Interviewer: What is the target, and where is its site?

Designer: It is a sulfurtransferase from Saccharospirillaceae, possibly just one domain. The site spans helices and loops, mixing aromatic and charged side chains. All structures and binding outcomes here are computed predictions, with no assay behind them.

Interviewer: The target sequence is: MSLTTDHQGFLLDAQHWTDDWAGATAGALGLPWQELDQQLVAALRQFYFTFDLSPPMRPLVKHIKTEFGPDIGNSIWLMHRYGESPARALALLAGLPKPKNCL

The starting antibody Fv, numbered sequentially along each chain, is: VH: EVQLVESGGGLVQPGGSLRLSCAASGFTISNYSMTWVRQAPGKGLEWVSYITRYKNNSYYADSVKGRFTISRDNSKNTLYLQMNSLRAEDTAVYYCARVNTDKGERHIDVWGQGTLVTVSS VL: DIQMTQSPSSLSASVGDRVTITCQASQDDVEYLNWYQQKPGKAPKLLIYDISKLHTGVPSRFSGSGSGTDFTFTISSLQPEDIATYYCQQFYLPSLTFGQGTKVEIK

Here is the predicted structure of the unmutated complex.
């Protein structure tokens, strides 16, 4: 099912997000979509609806470190998995607004 | 024109209660996170409470936790602050404010003019 | 809770002077840093958001910079209408914290 996105691919209404849409989006963008990625996306969605914030890189790394530990909650691991802007990539998959200070 | 107008302030005895209202115009209050900020006479700004646009999660400064309740009525486009068990140190001008979270930003972009609450015997 | 310490608490300067106000966070967890102006008897208004971005309509003589725990607000050439108290403010989700304020006066 195709949902409405802006010109950069961000979902216009975060409340319309579905697991199926996220998986299709990951495939289209060449991003990983294993169980860990799904858990990370779920954690970001919880963060967004709790704090009304699509997390930029620093809050993102801090949150992932707290929830998943330092082995993946660091910039090096996240950039290796998601590219130059993990905050952007994860927000795209999570159907969240574009984070500040990302490409 | 975007505006916030507070009302409901006044004189109240310690231990009393007041309910502040903040009427929004020019925008839909349900689309924004909202906050209350107060300023005691001759003092600086102090954050009081925050309510998120989604799920209406509410958060409070330690000084008011358990005594104050933030809420809103989207059908009336109005934010509220219920203040119970008032103390002399709650005497302040209370500002209603809108938080802009668009495009990953987070700042107060609209302030009301404030309403005075005086807690005195 | 993060505390924000503003310096100085007050200052007097001449028209045309460069004015600098600093704001220091108690922890390196500041996620957003904003600056507000409050003229006597008025509500505050936003000048600078996200450390250095000018809010719409704000004169270019106002600027902000900083990182980590140390942030600076500057008025490059003080004008008579800049008499006000200035506040730094941060968000540390979900709370906000203001500095104590800096009162700016003209000599």
């Amino acid at each position: 099912m195709s949902l409405t996105t802006d010109h950069q691919g961000f979902l216009l209404d975060a409340q319309h997000w579905t697991d199926d849409w996220a998986g299709a989006t990951a495939g289209a963008l060449g991003l990983p979509w294993q169980e860990l990625d799904q858990q990370l996306v779920a954690a970001l969605r919880q963060f967004y609806f709790t704090f009304d914030l699509s997390p930029p890189m620093r809050p993102l790394v801090k949150h992932i470190k707290t929830e998943f530990g330092p082995d993946i909650g660091n910039s090096i691991w996240l950039m290796h998995r998601y590219g130059e802007s993990p905050a952007r990539a994860l927000a795209l998959l999570a159907g969240l607004p574009k984070p500040k200070n990302c490409l | 024109e975007v505006q916030l107008v507070e009302s409901g302030g006044g004189l109240v005895q310690p231990g009393g209660s007041l309910r502040l209202s903040c009427a929004a115009s020019g925008f839909t209050i349900s689309n924004y996170s909202m906050t209350w900020v107060r300023q005691a006479p001759g003092k600086g700004l102090e954050w009081v409470s925050y309510i998120t646009r989604y799920k209406n999660n509410s958060y409070y400064a330690d000084s008011v936790k358990g005594r104050f309740t933030i809420s809103r009525d989207n059908s009336k486009n109005t934010l509220y602050l219920q203040m119970n068990s008032l103390r002399a140190e709650d005497t302040a001008v209370y500002y209603c404010a809108r938080v802009n979270t668009d495009k990953g930003e987070r700042h107060i972009d609209v302030w009301g003019q404030g309403t005075l609450v005086t807690v005195s015997s | 809770d993060i505390q924000m310490t503003q310096s100085p608490s007050s200052l007097s300067a001449s028209v045309g002077d460069r004015v600098t106000i600093t704001c220091q966070a108690s922890q390196d967890d500041v996620e957003y840093l904003n600056w507000y102006q409050q003229k006597p008897g008025k509500a505050p208004k936003l000048l600078i958001y996200d450390i250095s971005k000018l809010h719409t309509g704000v004169p270019s003589r106002f600027s902000g910079s900083g990182s980590g725990t140390d942030f600076t607000f500057t008025i490059s050439s003080l004008q008579p209408e800049d008499i006000a108290t200035y506040y730094c403010q941060q968000f540390y989700l979900p709370s906000l914290t203001f500095g104590q304020g800096t009162k700016v006066e003209i000599k």

Would heavy-chain G104D + light-chain H55Y disrupt binding?

Designer: Yes, predicted binding is weaker. These put an acid in CDR-H3 and a tyrosine in CDR-L2. Neither the start nor the variant settles into a reliable pose, so contacts cannot say why. The start remains the baseline.

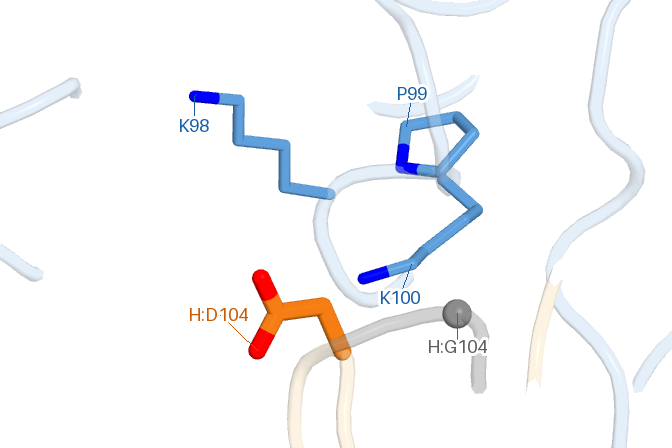
Heavy-chain G104D with target K98, P99 and K100; close-ups show the old side chain gray, the new one orange and target residues blue. In every panel, a dashed line is a polar contact in that particular model; the text counts only contacts that most of the models share.

Interviewer: Is heavy-chain G104K + light-chain P94G predicted to improve on the baseline?

Designer: No, it is a step backward, and is dropped. Lysine adds positive charge to CDR-H3, while glycine should make CDR-L3 floppier. The placement is still too uncertain to explain the result.

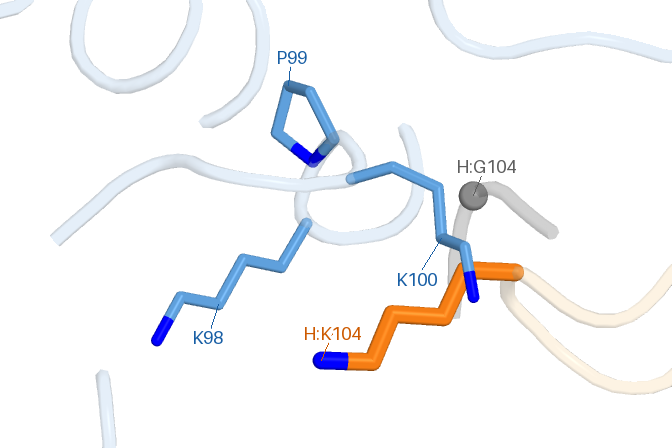
Heavy-chain G104K with target K98, P99 and K100.

Interviewer: Is heavy-chain T52I + K55R tolerated without loss of affinity?

Designer: Yes, predicted affinity even improves, and both are kept. A credible pose now emerges, with these CDR-H2 residues at the interface: I52 rests against target F51 and D52, and R55 against target F49. Isoleucine keeps threonine's branching but sheds its hydroxyl, which plausibly suits an aromatic neighbour, and arginine's flat tip can lie along a ring. Their shares cannot be separated.

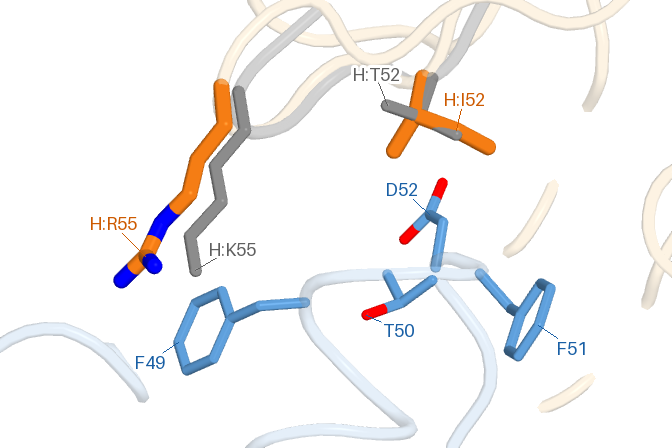
Heavy-chain T52I + K55R with target F49, T50, F51 and D52.

Interviewer: In the model, does heavy-chain I52M + G104W tighten or loosen the complex?

Designer: It loosens it greatly, so the baseline stays. Heavy-chain I52 sat against target F51 and D52, and G104 only grazed target K98 and K100; now no dependable pose remains. Flexible methionine may fit poorly, or tryptophan may crowd the loop.

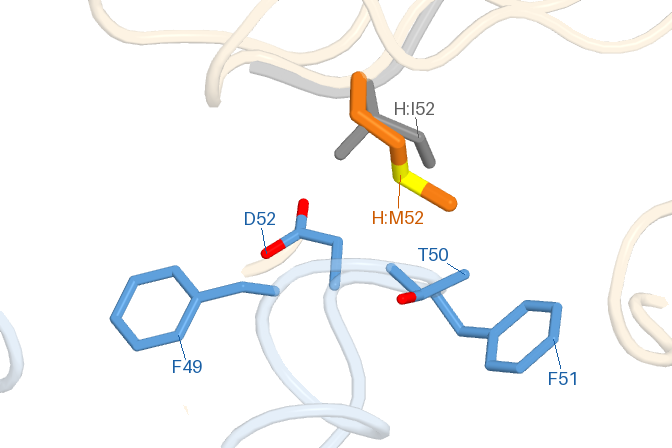
Heavy-chain I52M with target F49, T50, F51 and D52.

Interviewer: Does heavy-chain Y54W + light-chain V30M bind more tightly than the baseline?

Designer: Yes, it is predicted to, and becomes the baseline. In CDR-H2, tryptophan keeps tyrosine's packing with target Q15, Y48 and F49, extends it to target D52, and hydrogen-bonds to D52 instead of Y48. In CDR-L1, valine had no lasting contact, whereas the longer methionine reaches target P59, which light-chain E31 stops touching. Either larger side chain could be helping.

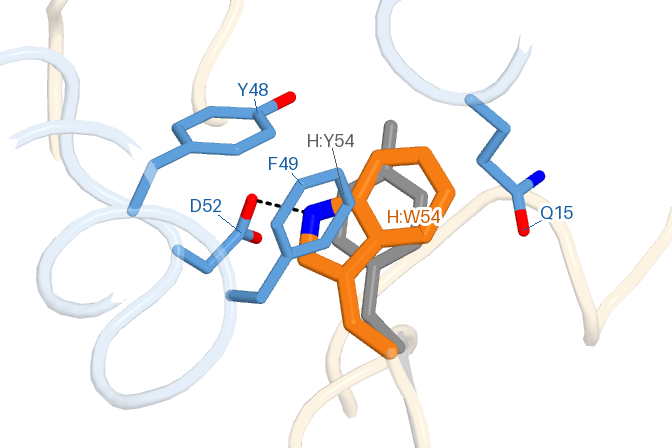
Heavy-chain Y54W with target Q15, Y48, F49 and D52.

Interviewer: Would heavy-chain I52S + light-chain D28Y disrupt binding?

Designer: Yes, severely in the prediction, and the pair is discarded. The pose becomes unreliable. Serine offers little to replace isoleucine's packing on target F51 and D52, and tyrosine cannot make the salt bridge that D28, in CDR-L1, forms with target R58. Either loss might matter.

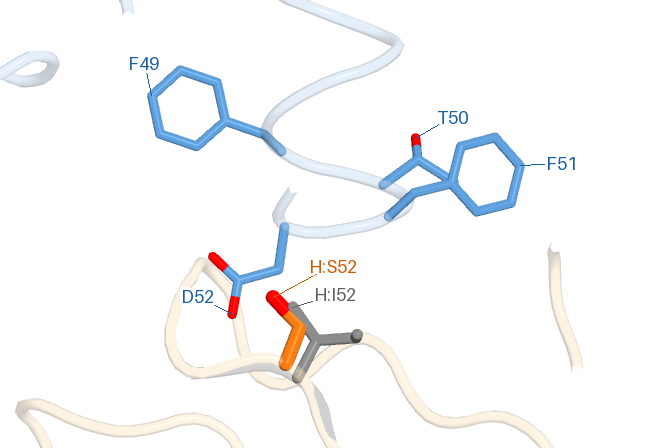
Heavy-chain I52S with target F49, T50, F51 and D52.

Interviewer: Is heavy-chain E105D + light-chain L93F a predicted improvement?

Designer: No, it falls behind the baseline, which stands. Neither acid at heavy-chain 105 consistently touches the target. Leucine in CDR-L3 nestles against target F47, F51 and L53, but phenylalanine keeps only F51, and light-chain E31 loses its backbone hydrogen bond to target K100. That suggests a rigid ring fits this patch poorly, though the CDR-H3 substitution could contribute.

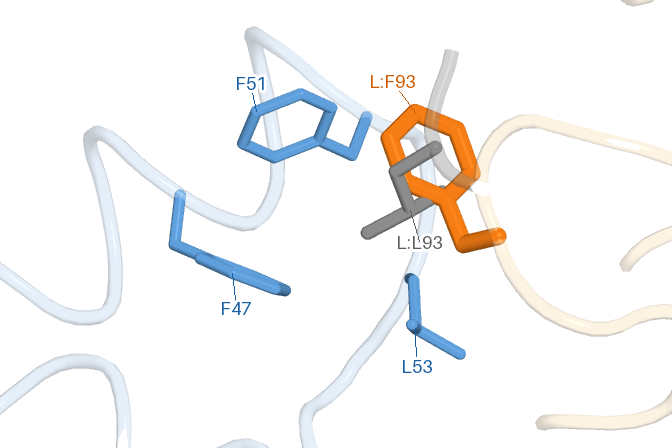
Light-chain L93F with target F47, F51 and L53.

Interviewer: Is heavy-chain W54Y + R55N tolerated without loss of affinity?

Designer: No, predicted affinity drops, so W54 and R55 stay. Tyrosine regains its hydrogen bond to target Y48 but gives up tryptophan's packing and hydrogen bond with target D52. Asparagine trades arginine's packing on target F49 for a hydrogen bond to that residue's backbone. These new bonds apparently do not repay what is lost.

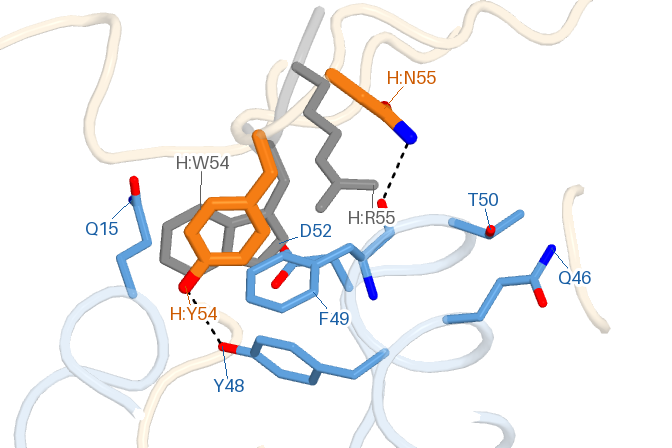
Heavy-chain W54Y + R55N with target Q15, Q46, Y48, F49, T50 and D52.

Interviewer: Does heavy-chain Y59R + light-chain L93N tighten or loosen the modelled complex?

Designer: It loosens it considerably and is set aside. Tyrosine in CDR-H2 hydrogen-bonds to the backbone of target T50, which arginine merely brushes. Polar asparagine loses target F47 and scarcely reaches F51 and L53, a greasy patch better suited to leucine. Heavy-chain I52 also slips off target D52, so the damage appears spread over both chains.

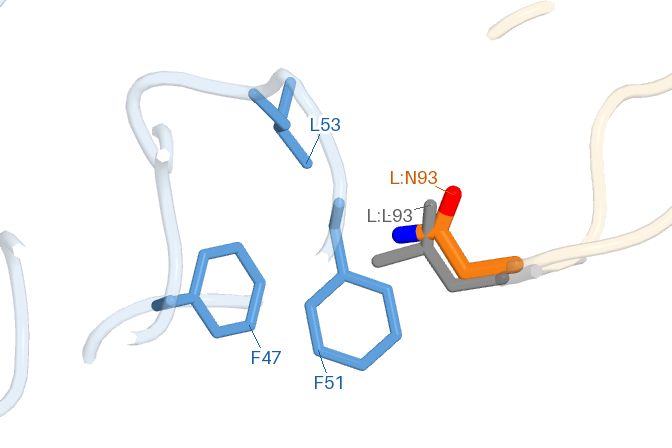
Light-chain L93N with target F47, F51 and L53.

Interviewer: Does heavy-chain I52L + light-chain L93Y bind more tightly?

Designer: No, predicted binding is far weaker, and the baseline holds. Heavy-chain I52 and light-chain L93 both lean on target F51, and with both replaced no trustworthy pose survives. Leucine branches differently from isoleucine, and tyrosine is bulkier and more polar than leucine, so either could spoil the fit.

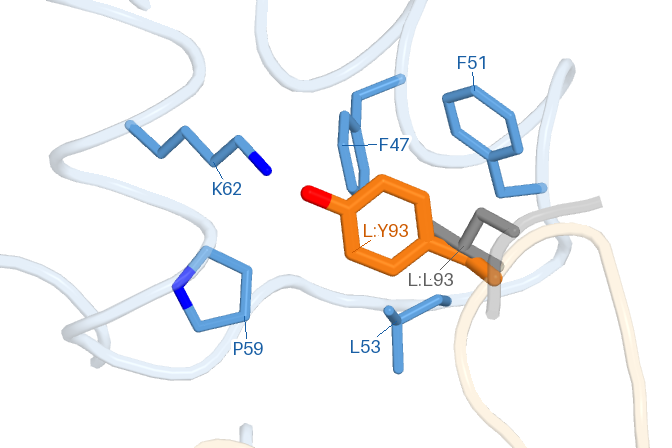
Light-chain L93Y with target F47, F51, L53, P59 and K62.

Interviewer: Would heavy-chain S33K + G104E disrupt binding?

Designer: Yes, predicted binding suffers badly, and neither is kept. S33 in CDR-H1 hydrogen-bonds to target D52, while heavy-chain G104 skims target K98 and K100. The new charges look complementary, yet the pose can no longer be trusted. Perhaps the long side chains lack room.

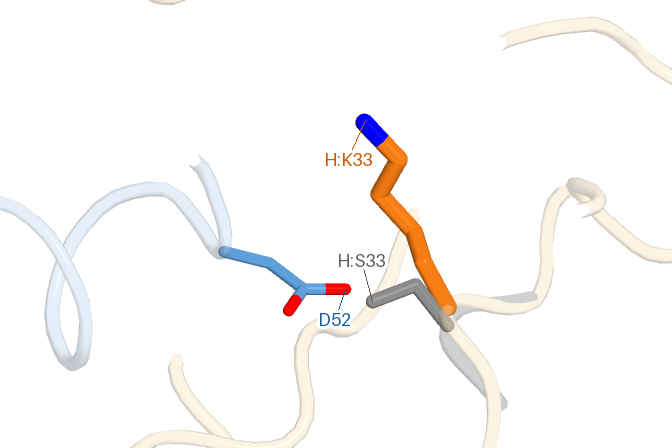
Heavy-chain S33K, laid onto the earlier design's pose, with target D52.

Interviewer: Is light-chain L93I alone predicted to be an improvement?

Designer: No, a step backward, so leucine stays. Isoleucine touches the same target residues, F47, F51 and L53, which leaves the decline unexplained by contacts.

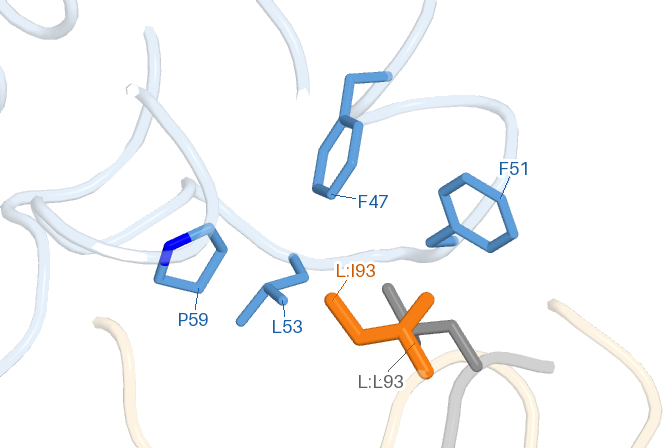
Light-chain L93I with target F47, F51, L53 and P59.

Interviewer: Is light-chain E31G tolerated without loss of affinity?

Designer: Yes, computed affinity even rises, and this is the new baseline. Glutamate in CDR-L1 had a backbone hydrogen bond with target K100, which glycine hardly touches. Contacts do not account for the gain; possibly the long side chain was awkward here.

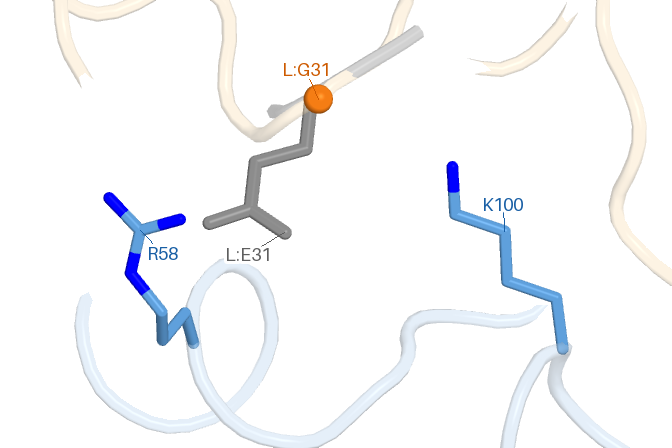
Light-chain E31G with target R58 and K100.

Interviewer: In the model, does heavy-chain S33W + light-chain L93Y tighten or loosen the complex?

Designer: It loosens it sharply, and both are dropped. Serine's hydrogen bond to target D52 and leucine's packing, now on target F47 and F51, give way to an uncertain pose. Either large ring may overfill its space.

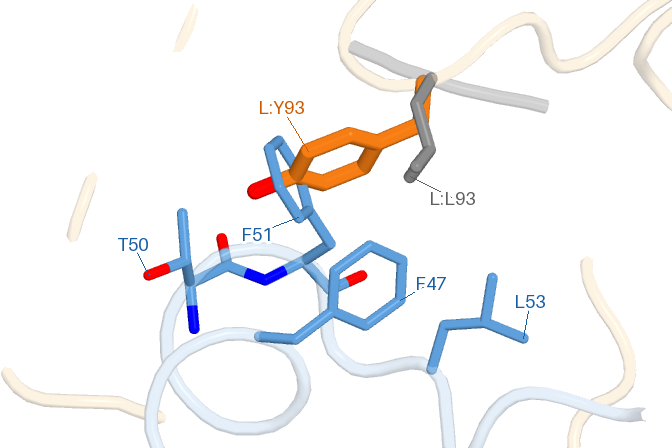
Light-chain L93Y, laid onto the earlier design's pose, with target F47, T50, F51 and L53.

Interviewer: Does light-chain G31D + L93I bind more tightly than the baseline?

Designer: Yes, tighter binding is predicted, and both carry forward. Where glycine only grazed target K100, aspartate restores the backbone hydrogen bond and adds a salt bridge to target R58. Light-chain Y32 also gains packing on target P56, while isoleucine keeps leucine's contacts with target F47 and F51. Since L93I alone did worse earlier, aspartate is the likelier contributor, though it is never tried by itself.

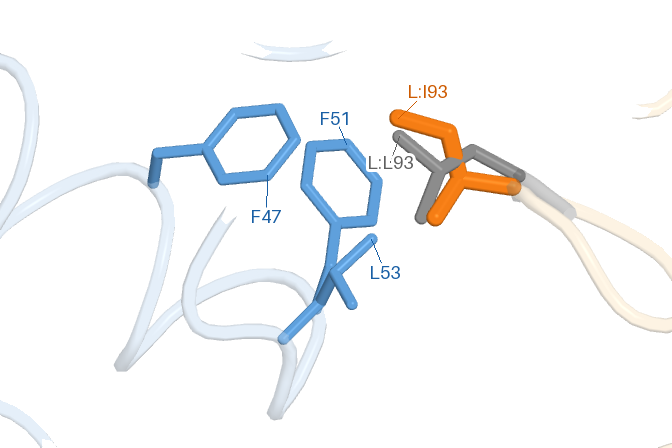
Light-chain L93I with target F47, F51 and L53.

Interviewer: Would light-chain D31L + Y32R disrupt binding?

Designer: Yes, the predicted loss is large, and the baseline is retained. No convincing pose remains. Leucine cannot form aspartate's salt bridge with target R58, and arginine replaces a ring lying against target L53, P56 and K100. Removing an acid and adding a base probably both suit this positive surface poorly.

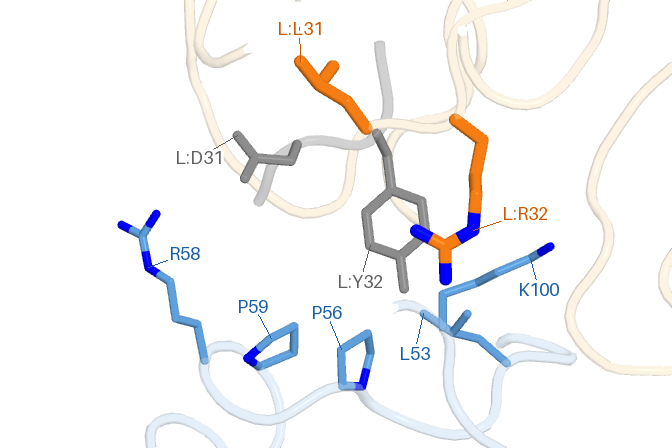
Light-chain D31L + Y32R with target L53, P56, R58, P59 and K100.

Interviewer: Which design comes out best overall?

Designer: The one carrying heavy-chain T52I + Y54W + K55R and light-chain V30M + E31D + L93I. Its predicted binding is far better than the start's, with a confidently modelled interface.

Its sequence is: VH: EVQLVESGGGLVQPGGSLRLSCAASGFTISNYSMTWVRQAPGKGLEWVSYIIRWRNNSYYADSVKGRFTISRDNSKNTLYLQMNSLRAEDTAVYYCARVNTDKGERHIDVWGQGTLVTVSS VL: DIQMTQSPSSLSASVGDRVTITCQASQDDMDYLNWYQQKPGKAPKLLIYDISKLHTGVPSRFSGSGSGTDFTFTISSLQPEDIATYYCQQFYIPSLTFGQGTKVEIK

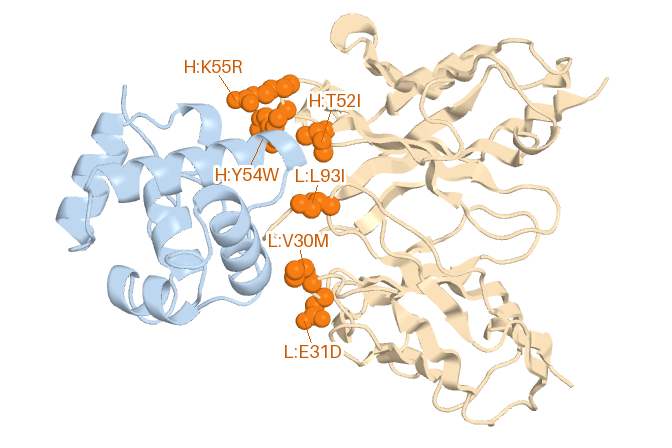
The whole final complex, target pale blue and binder pale orange, with side chains that differ from the start as orange spheres.

Interviewer: What does this target want from a binder?

Designer: The predictions favor packing around its aromatic stretch. Heavy-chain W54 and R55 offer broad side chains to target F49, while heavy-chain I52 and light-chain I93 bring branched aliphatic ones to target F51. Leucine also serves at light-chain 93, and which does better may depend on the surrounding residues.

Target D52 is a polar hub, taking hydrogen bonds from heavy-chain S33, W54 and T101 and a salt bridge from heavy-chain R53. Heavy-chain Y59 and R106 hydrogen-bond to the nearby target backbone.

The target's basic side favors short acids: light-chain D28 and D31 pair with target R58, and light-chain D50 with target K100. Light-chain M30, Y32 and Y92 add packing around the target's prolines.

The predictions discourage enlarging heavy-chain S33 or G104, replacing heavy-chain I52, putting rings or asparagine at light-chain 93, and swapping the short CDR-L1 acids for hydrophobic residues. Those warnings come from paired substitutions, so the blame on any single position remains an inference.